Minibinder variants against Mycobacterium tuberculosis Rv3098A

The target is the putative toxin Rv3098A/RVBD_3098A from Mycobacterium tuberculosis.

Target sequence: MVIRGAVYRVDFGDAKRGHEQRGRRYAVVISPGSMPWSVVTVVPTSTSAQPAVFRPELEVMGTKTRFLVDQIRTIGIVYVHGDPVDYLDRDQMAKVEHAVARYLGL

Starting minibinder sequence: SGETREERAEKAFVIVTIKDFLEEGDPELMKMAIEFAEEKNVEFSDDHQAFIDEGIEEYRRRLAS

The two are predicted to dock like this:
């Protein structure tokens, strides 16, 4: 079971974007709490990605981190590894949720 | 009666999962999105409903081929 607002290590599977990437990243879970847990919706994070209006910058995991809302994705739960490495607090999660809503037109 | 955080998350799940179906072609994603939206009785704007209908039409087209 995964926790909405928790940050996990995520393997973005065999959908490769090039030969150099395994797709292992950190991502925050934004999935609804009542869905079947065969898949989860996540927002990947990065400390080095270019800034963008859809990429809120928050302090998590001990550092300033961009939440790549423009790379939001639904993946199989088998690709979520281990225990949470951090948690977004209520204000941080609201910022991510706001950016997601703006990006999707909600 | 206002939109809750859970309801926004439900909408986001459906929209993102259909987007991923359209980009990656995994029909299981579309099936999950449709079933979830029906089970939760999720309401969408006209623009989102048009997007969802496009996804359904593509899904049906691939099943018929």
């Amino acid at each position: 079971m995964v926790i909405r607002g928790a940050v996990y290590r995520v393997d973005f599977g065999d959908a490769k974007r090039g030969h150099e990437q395994r797709g292992r990243r950190y991502a925050v879970v934004i999935s609804p709490g009542s869905m079947p847990w065969s898949v989860v919706t996540v927002v990947p994070t990065s400390t080095s990605a270019q800034p963008a209006v859809f990429r809120p910058e928050l302090e998590v995991m001990g550092t300033k981190t961009r939440f790549l809302v423009d790379q939001i994705r639904t993946i199989g739960i088998v690709y979520v590894h281990g225990d949470p490495v951090d948690y977004l607090d209520r204000d941080q999660m609201a910022k991510v949720e706001h950016a997601v809503a703006r990006y999707l037109g909600l | 009666s206002g939109e809750t955080r859970e309801e926004r998350a439900e909408k986001a799940f459906v929209i993102v999962t259909i987007k991923d179906f359209l980009e990656e072609g995994d029909p299981e994603l579309m099936k999950m999105a449709i079933e979830f939206a029906e089970e939760k009785n999720v309401e969408f704007s006209d623009d989102h409903q048009a997007f969802i209908d496009e996804g359904i039409e593509e899904y049906r087209r691939r099943l018929a081929s």

All structures and effects on binding are computed predictions, not measurements.

1. With H48->V, the binder's predicted hold on the target loosens. In helix 3, histidine hydrogen-bonds to the backbone of target L104 and rests against target L106. Valine's side chain cannot hydrogen-bond and only grazes this stretch, which probably explains the loss. The start remains the running best.

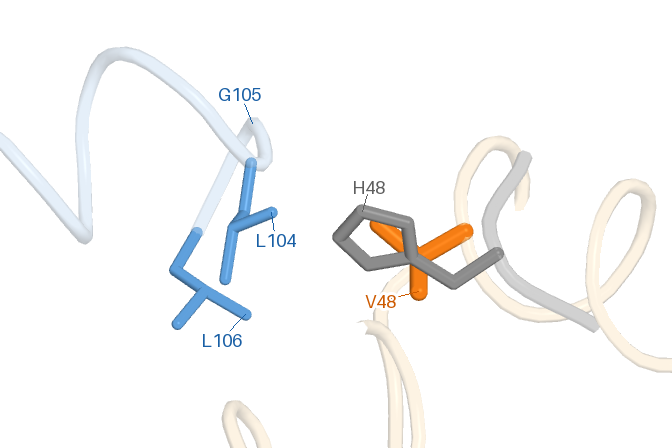
H48->V beside target L104, G105 and L106, with the old side chain gray, the new one orange and target residues blue. The close-ups each come from a single predicted structure, whose polar contacts are dashed; the discussion ignores those that don't recur across predictions.

2. With E39->K and H48->N, predicted binding improves, and both mutations are kept. Asparagine preserves the bond to the target's L104 backbone but gives up the packing on its L106. Binder position 39, in helix 2, has no lasting target contact before or after. The contacts do not settle which mutation helps.

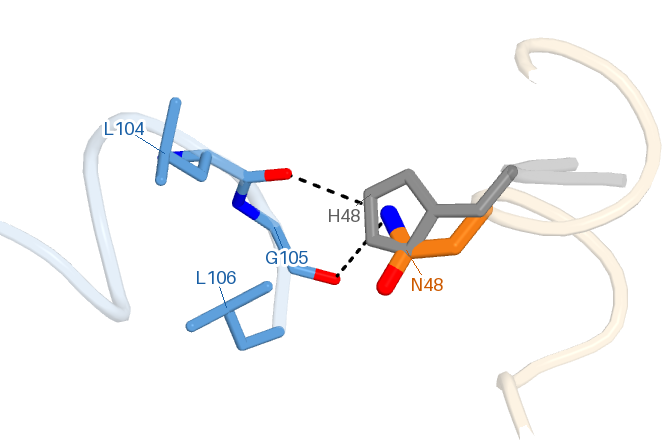
H48->N beside target L104, G105 and L106.

3. Under R8->L and S45->N, the modelled interface becomes stronger, and the pair is carried forward. Where arginine only brushes target L106, leucine packs against target E97, A101 and L106. In the binder's loop, asparagine turns a glancing contact with target G105 into a backbone hydrogen bond. Both the nonpolar burial and the new bond may contribute.

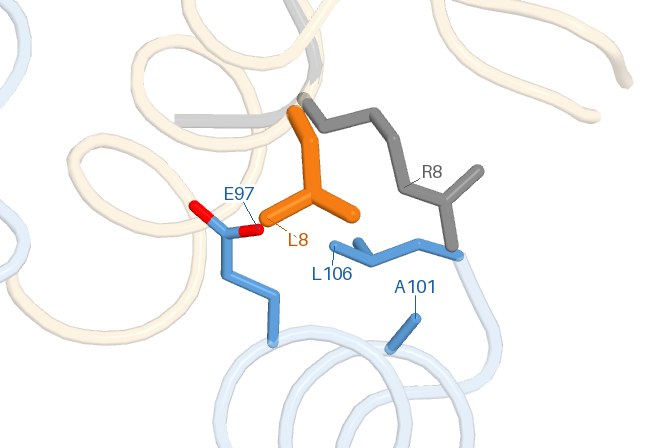
R8->L with target E97, A101 and L106.

4. E6->S and A9->L, both in helix 1, produce slightly looser predicted binding than the running best, which stands. Leucine extends alanine's contact with target P32 to target R4, I30 and E97. Serine, however, loses all of glutamate's contacts, including a salt bridge to target R4, and that may outweigh the added packing.

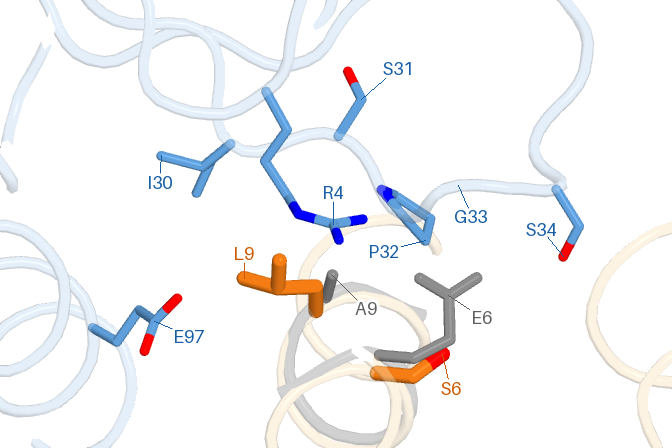
A9->L and E6->S near target R4, I30, P32 and E97.

5. Carrying N48->V, the binder is predicted to bind less well, so asparagine stays. The hydrogen bond to the backbone of target L104 disappears, as in round 1. Short, branched valine apparently offers too little packing in exchange.

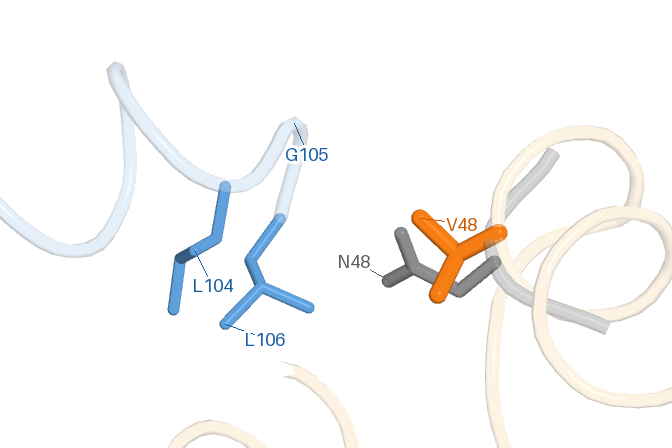
N48->V beside target L104, G105 and L106.

6. With R5->Y and F13->H in helix 1, the computed hold loosens, and neither is kept. Tyrosine replaces a salt bridge to target E97 with a hydrogen bond. Histidine bonds to target T41, but of phenylalanine's nonpolar partners, target P32, M35 and V39, it retains only M35. Either exchange could be costly.

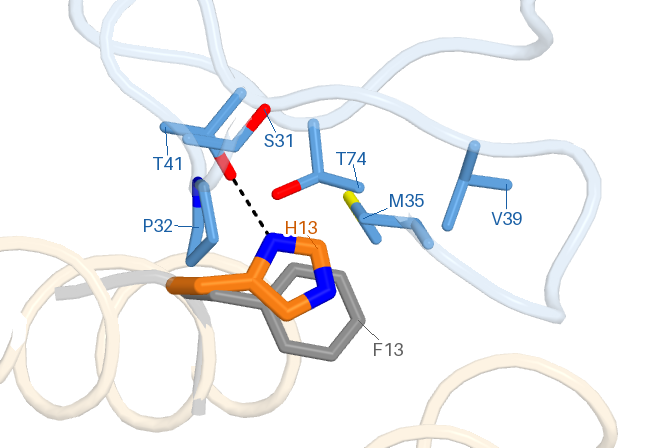
F13->H among target P32, M35, V39 and T41.

7. As for K19->F and F36->Y, predicted binding is essentially unaffected, and the running best stands. Binder position 19 only skims the target with either side chain. In helix 2, tyrosine keeps the ring against target P32 and M35 while trading target P36 for W37, consistent with a conservative swap.

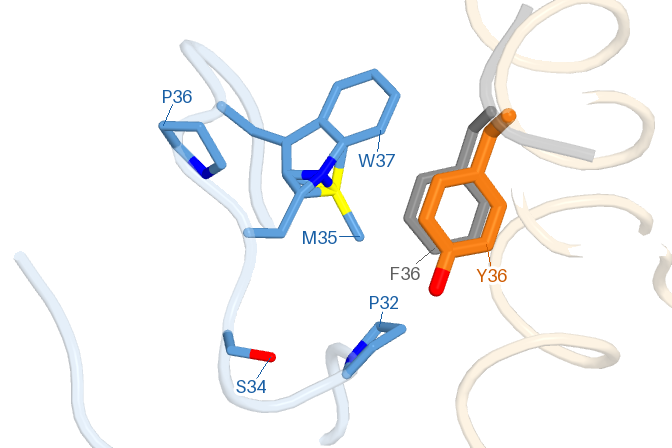
F36->Y with target P32, M35, P36 and W37.

8. Under M32->A and N45->S, the predicted interface weakens, and both are dropped. From helix 2, alanine scarcely reaches target V39, which methionine lies against, and serine gives up the bond to the target's G105 backbone. Each shortening removes a contact, so the blame cannot be assigned.

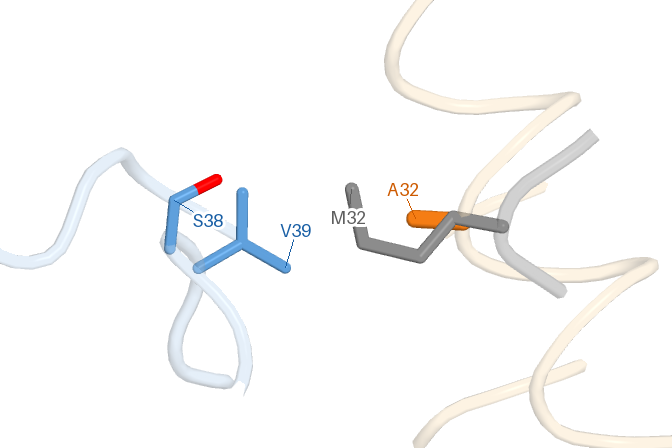
M32->A near target S38 and V39.

9. D20->T in helix 1 produces predicted binding about equivalent to the running best and is not adopted. Threonine loses the packing against target R73 but still hydrogen-bonds to the backbone of target T74. The negative charge seems dispensable.

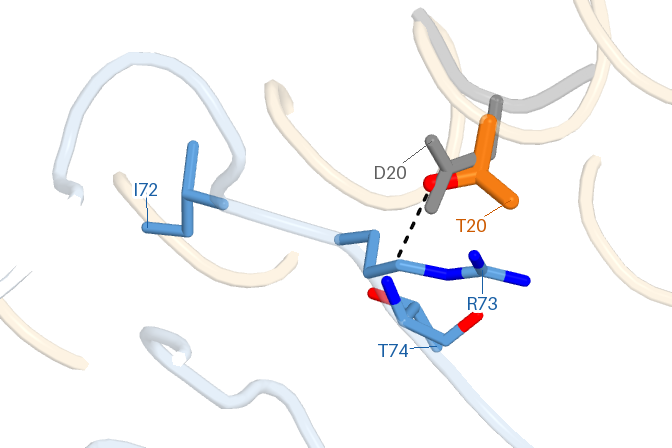
D20->T beside target I72, R73 and T74.

10. Carrying F13->V and V16->L, the binder is greatly impaired in predicted binding, and the pair is discarded. Binder V16, in helix 1, nestles among target T41, I72, R73 and L104, whereas leucine keeps only I72. Binder position 13 loses target V39, and binder T17 and D20 lose their hydrogen bonds to target T74. Perhaps the larger leucine displaces the helix, though its effect is not isolated.

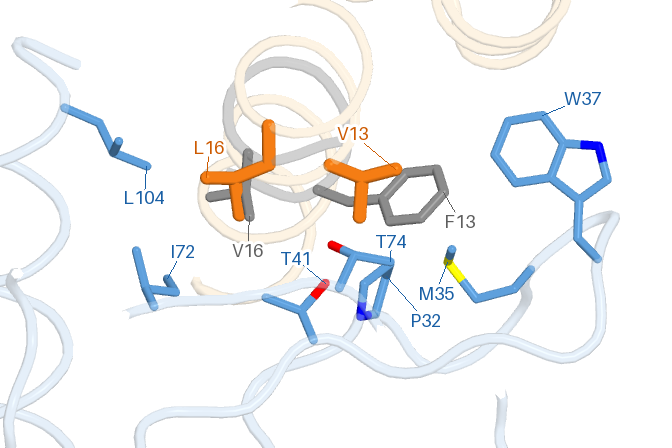
V16->L and F13->V among target P32, M35, T41, I72 and L104.

11. With V16->N and N48->E, the predicted hold loosens sharply, and the running best stands. A polar amide replaces a well-packed valine, and a carboxylate replaces the side chain bonded to the target's L104 backbone. Both are plausible liabilities, but the binder cannot be placed reliably, so its new contacts are unknown.

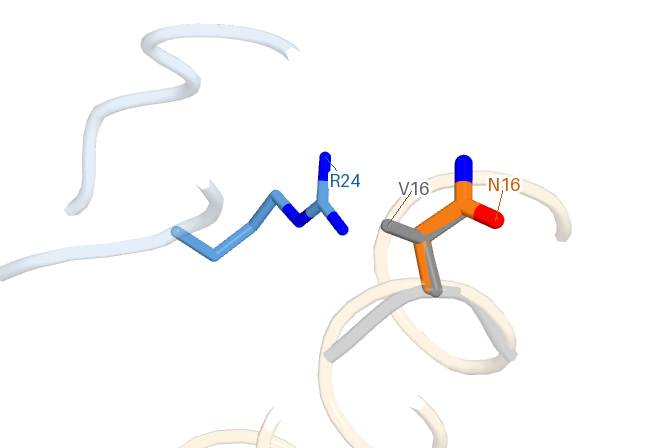
V16->N with target R24, the old binder superposed on the new pose.

12. With R5->L and N45->W, computed binding suffers badly, and neither is retained. Leucine still touches target E97 but cannot form the salt bridge. Tryptophan loses the bond to target G105 and finds no stable partner. Losing two separate polar anchors may account for the size of the drop.

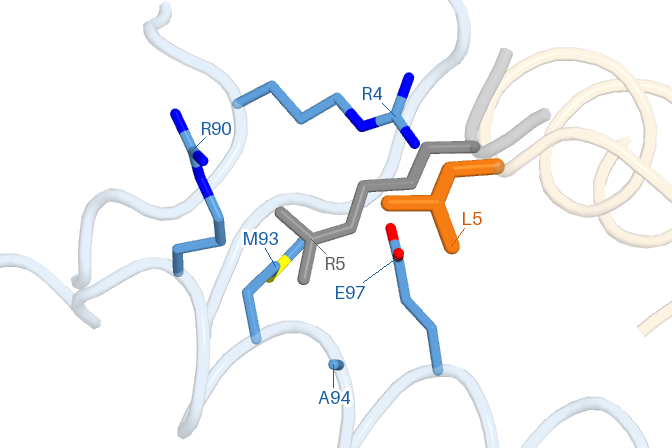
R5->L near target R4, R90, M93 and E97.

13. Under E6->Q and N48->L, the modelled interface is neither clearly stronger nor weaker, so the running best stays. Glutamine loses the salt bridge to target R4, while leucine exchanges the bond to target L104 for packing on target L106. Leucine may compensate in a way valine does not, and neither polar contact appears indispensable.

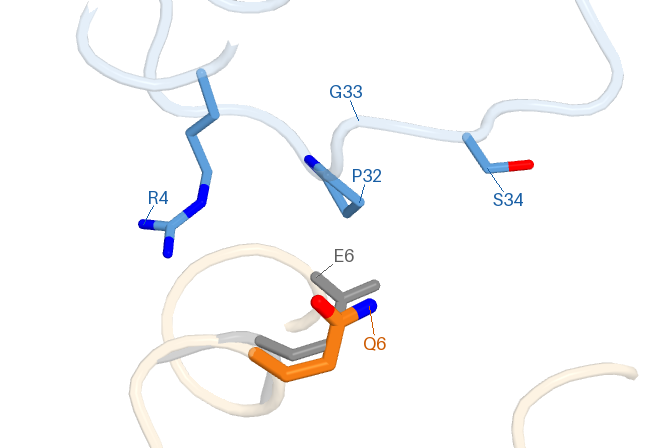
E6->Q with target R4, P32, G33 and S34.

14. E3->L produces slightly tighter predicted binding and becomes part of the running best. In the binder's N-terminal loop, glutamate has no persistent partner, whereas leucine reaches target L106. A little extra hydrophobic burial would fit the small gain.

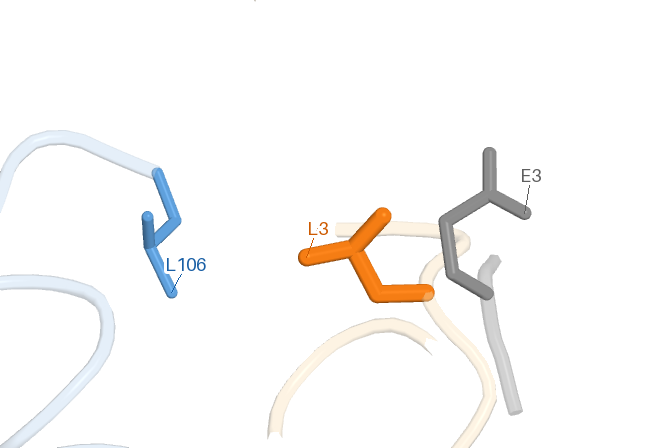
E3->L beside target L106.

15. Carrying F13->L and F36->W, the binder is impaired in modelled binding, and both phenylalanines stay. Tryptophan adds contact with target P36, but binder positions 13 and 32 both lose target V39. Whether those losses cause the drop is unclear.

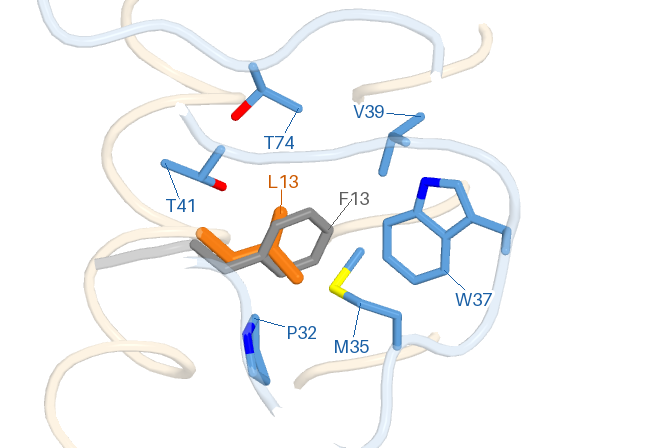
F13->L among target P32, M35, W37 and V39.

16. With F13->S and M32->V, the predicted hold is about unchanged, and the pair is not adopted. Both smaller side chains pack only against target W37, and binder R5 gains contacts with target R90. The contacts do not explain why so much lost packing is tolerated, which cautions against blaming position 13 alone in earlier rounds.

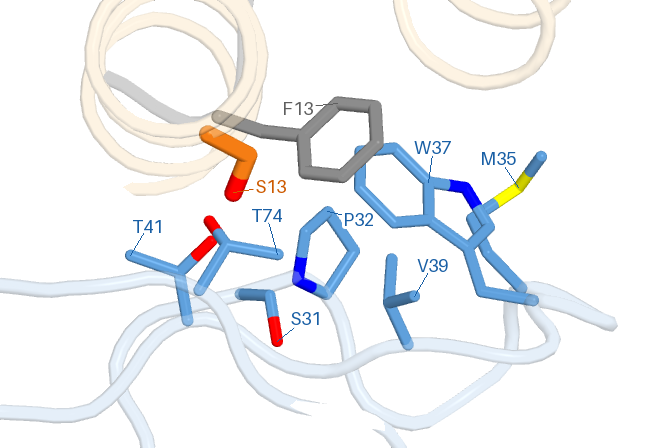
F13->S among target P32, M35, W37 and V39.

17. As for D20->V, predicted binding is little affected, and aspartate stays. Valine gives up the bond to the target's T74 backbone and leans on its R73, which also gains a salt bridge from binder E23. These changes may offset one another.

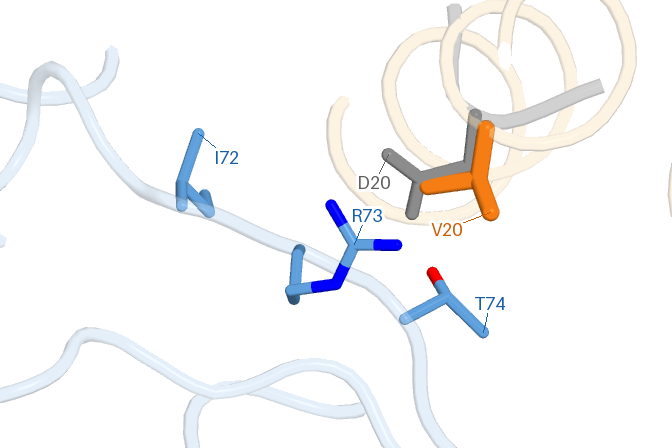
D20->V beside target I72, R73 and T74.

18. Under R5->H and A9->W, the computed interface becomes weaker, and neither is kept. Histidine makes a hydrogen bond to target E97 in place of the salt bridge. Tryptophan spreads over target S31, P32 and M35, while binder E6 and E10 lose contact with that proline, suggesting that the large ring crowds its neighbours.

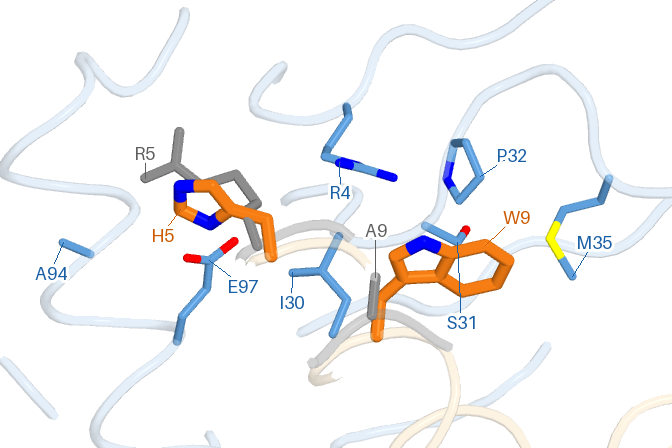
A9->W and R5->H near target S31, P32, M35 and E97.

The best design overall comes from round 14. It carries E3->L, R8->L, E39->K, S45->N and H48->N, and is predicted to bind far better than the start, with a confidently modelled interface.

Final sequence: SGLTREELAEKAFVIVTIKDFLEEGDPELMKMAIEFAEKKNVEFNDDNQAFIDEGIEEYRRRLAS

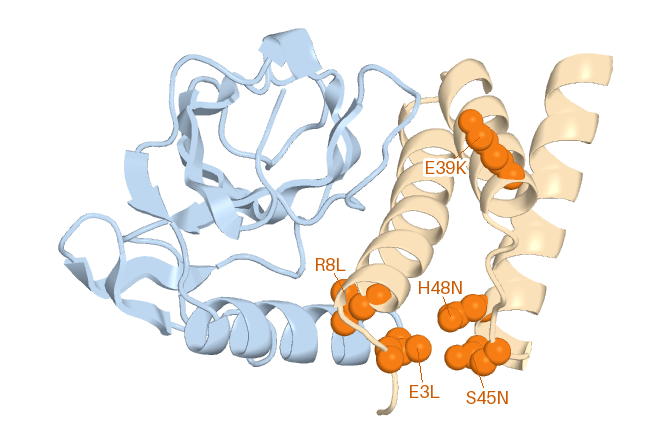
The final complex, with the target pale blue, the binder pale orange and side chains that differ from the start as orange spheres.

The predictions favor a nonpolar contact surface held by polar anchors. At its centre, they favor a compact valine at binder position 16, against target T41, I72, R73 and L104. Binder F13, M32 and F36 cover the target's P32, M35, W37 and V39, although one variant with smaller residues at 13 and 32 is tolerated. Leucine at binder position 3 adds packing on target L106, and leucine at 8 is favored together with asparagine at 45.

The favored anchors are binder R5, paired with target E97, and asparagines at 45 and 48, bonded to the backbone of target G105 and L104. Binder position 20 is permissive. The predictions disfavor valine at 48 and, on the evidence of paired mutations only, a larger or polar residue at 16, bulk at 9, and replacement of binder R5 or N45.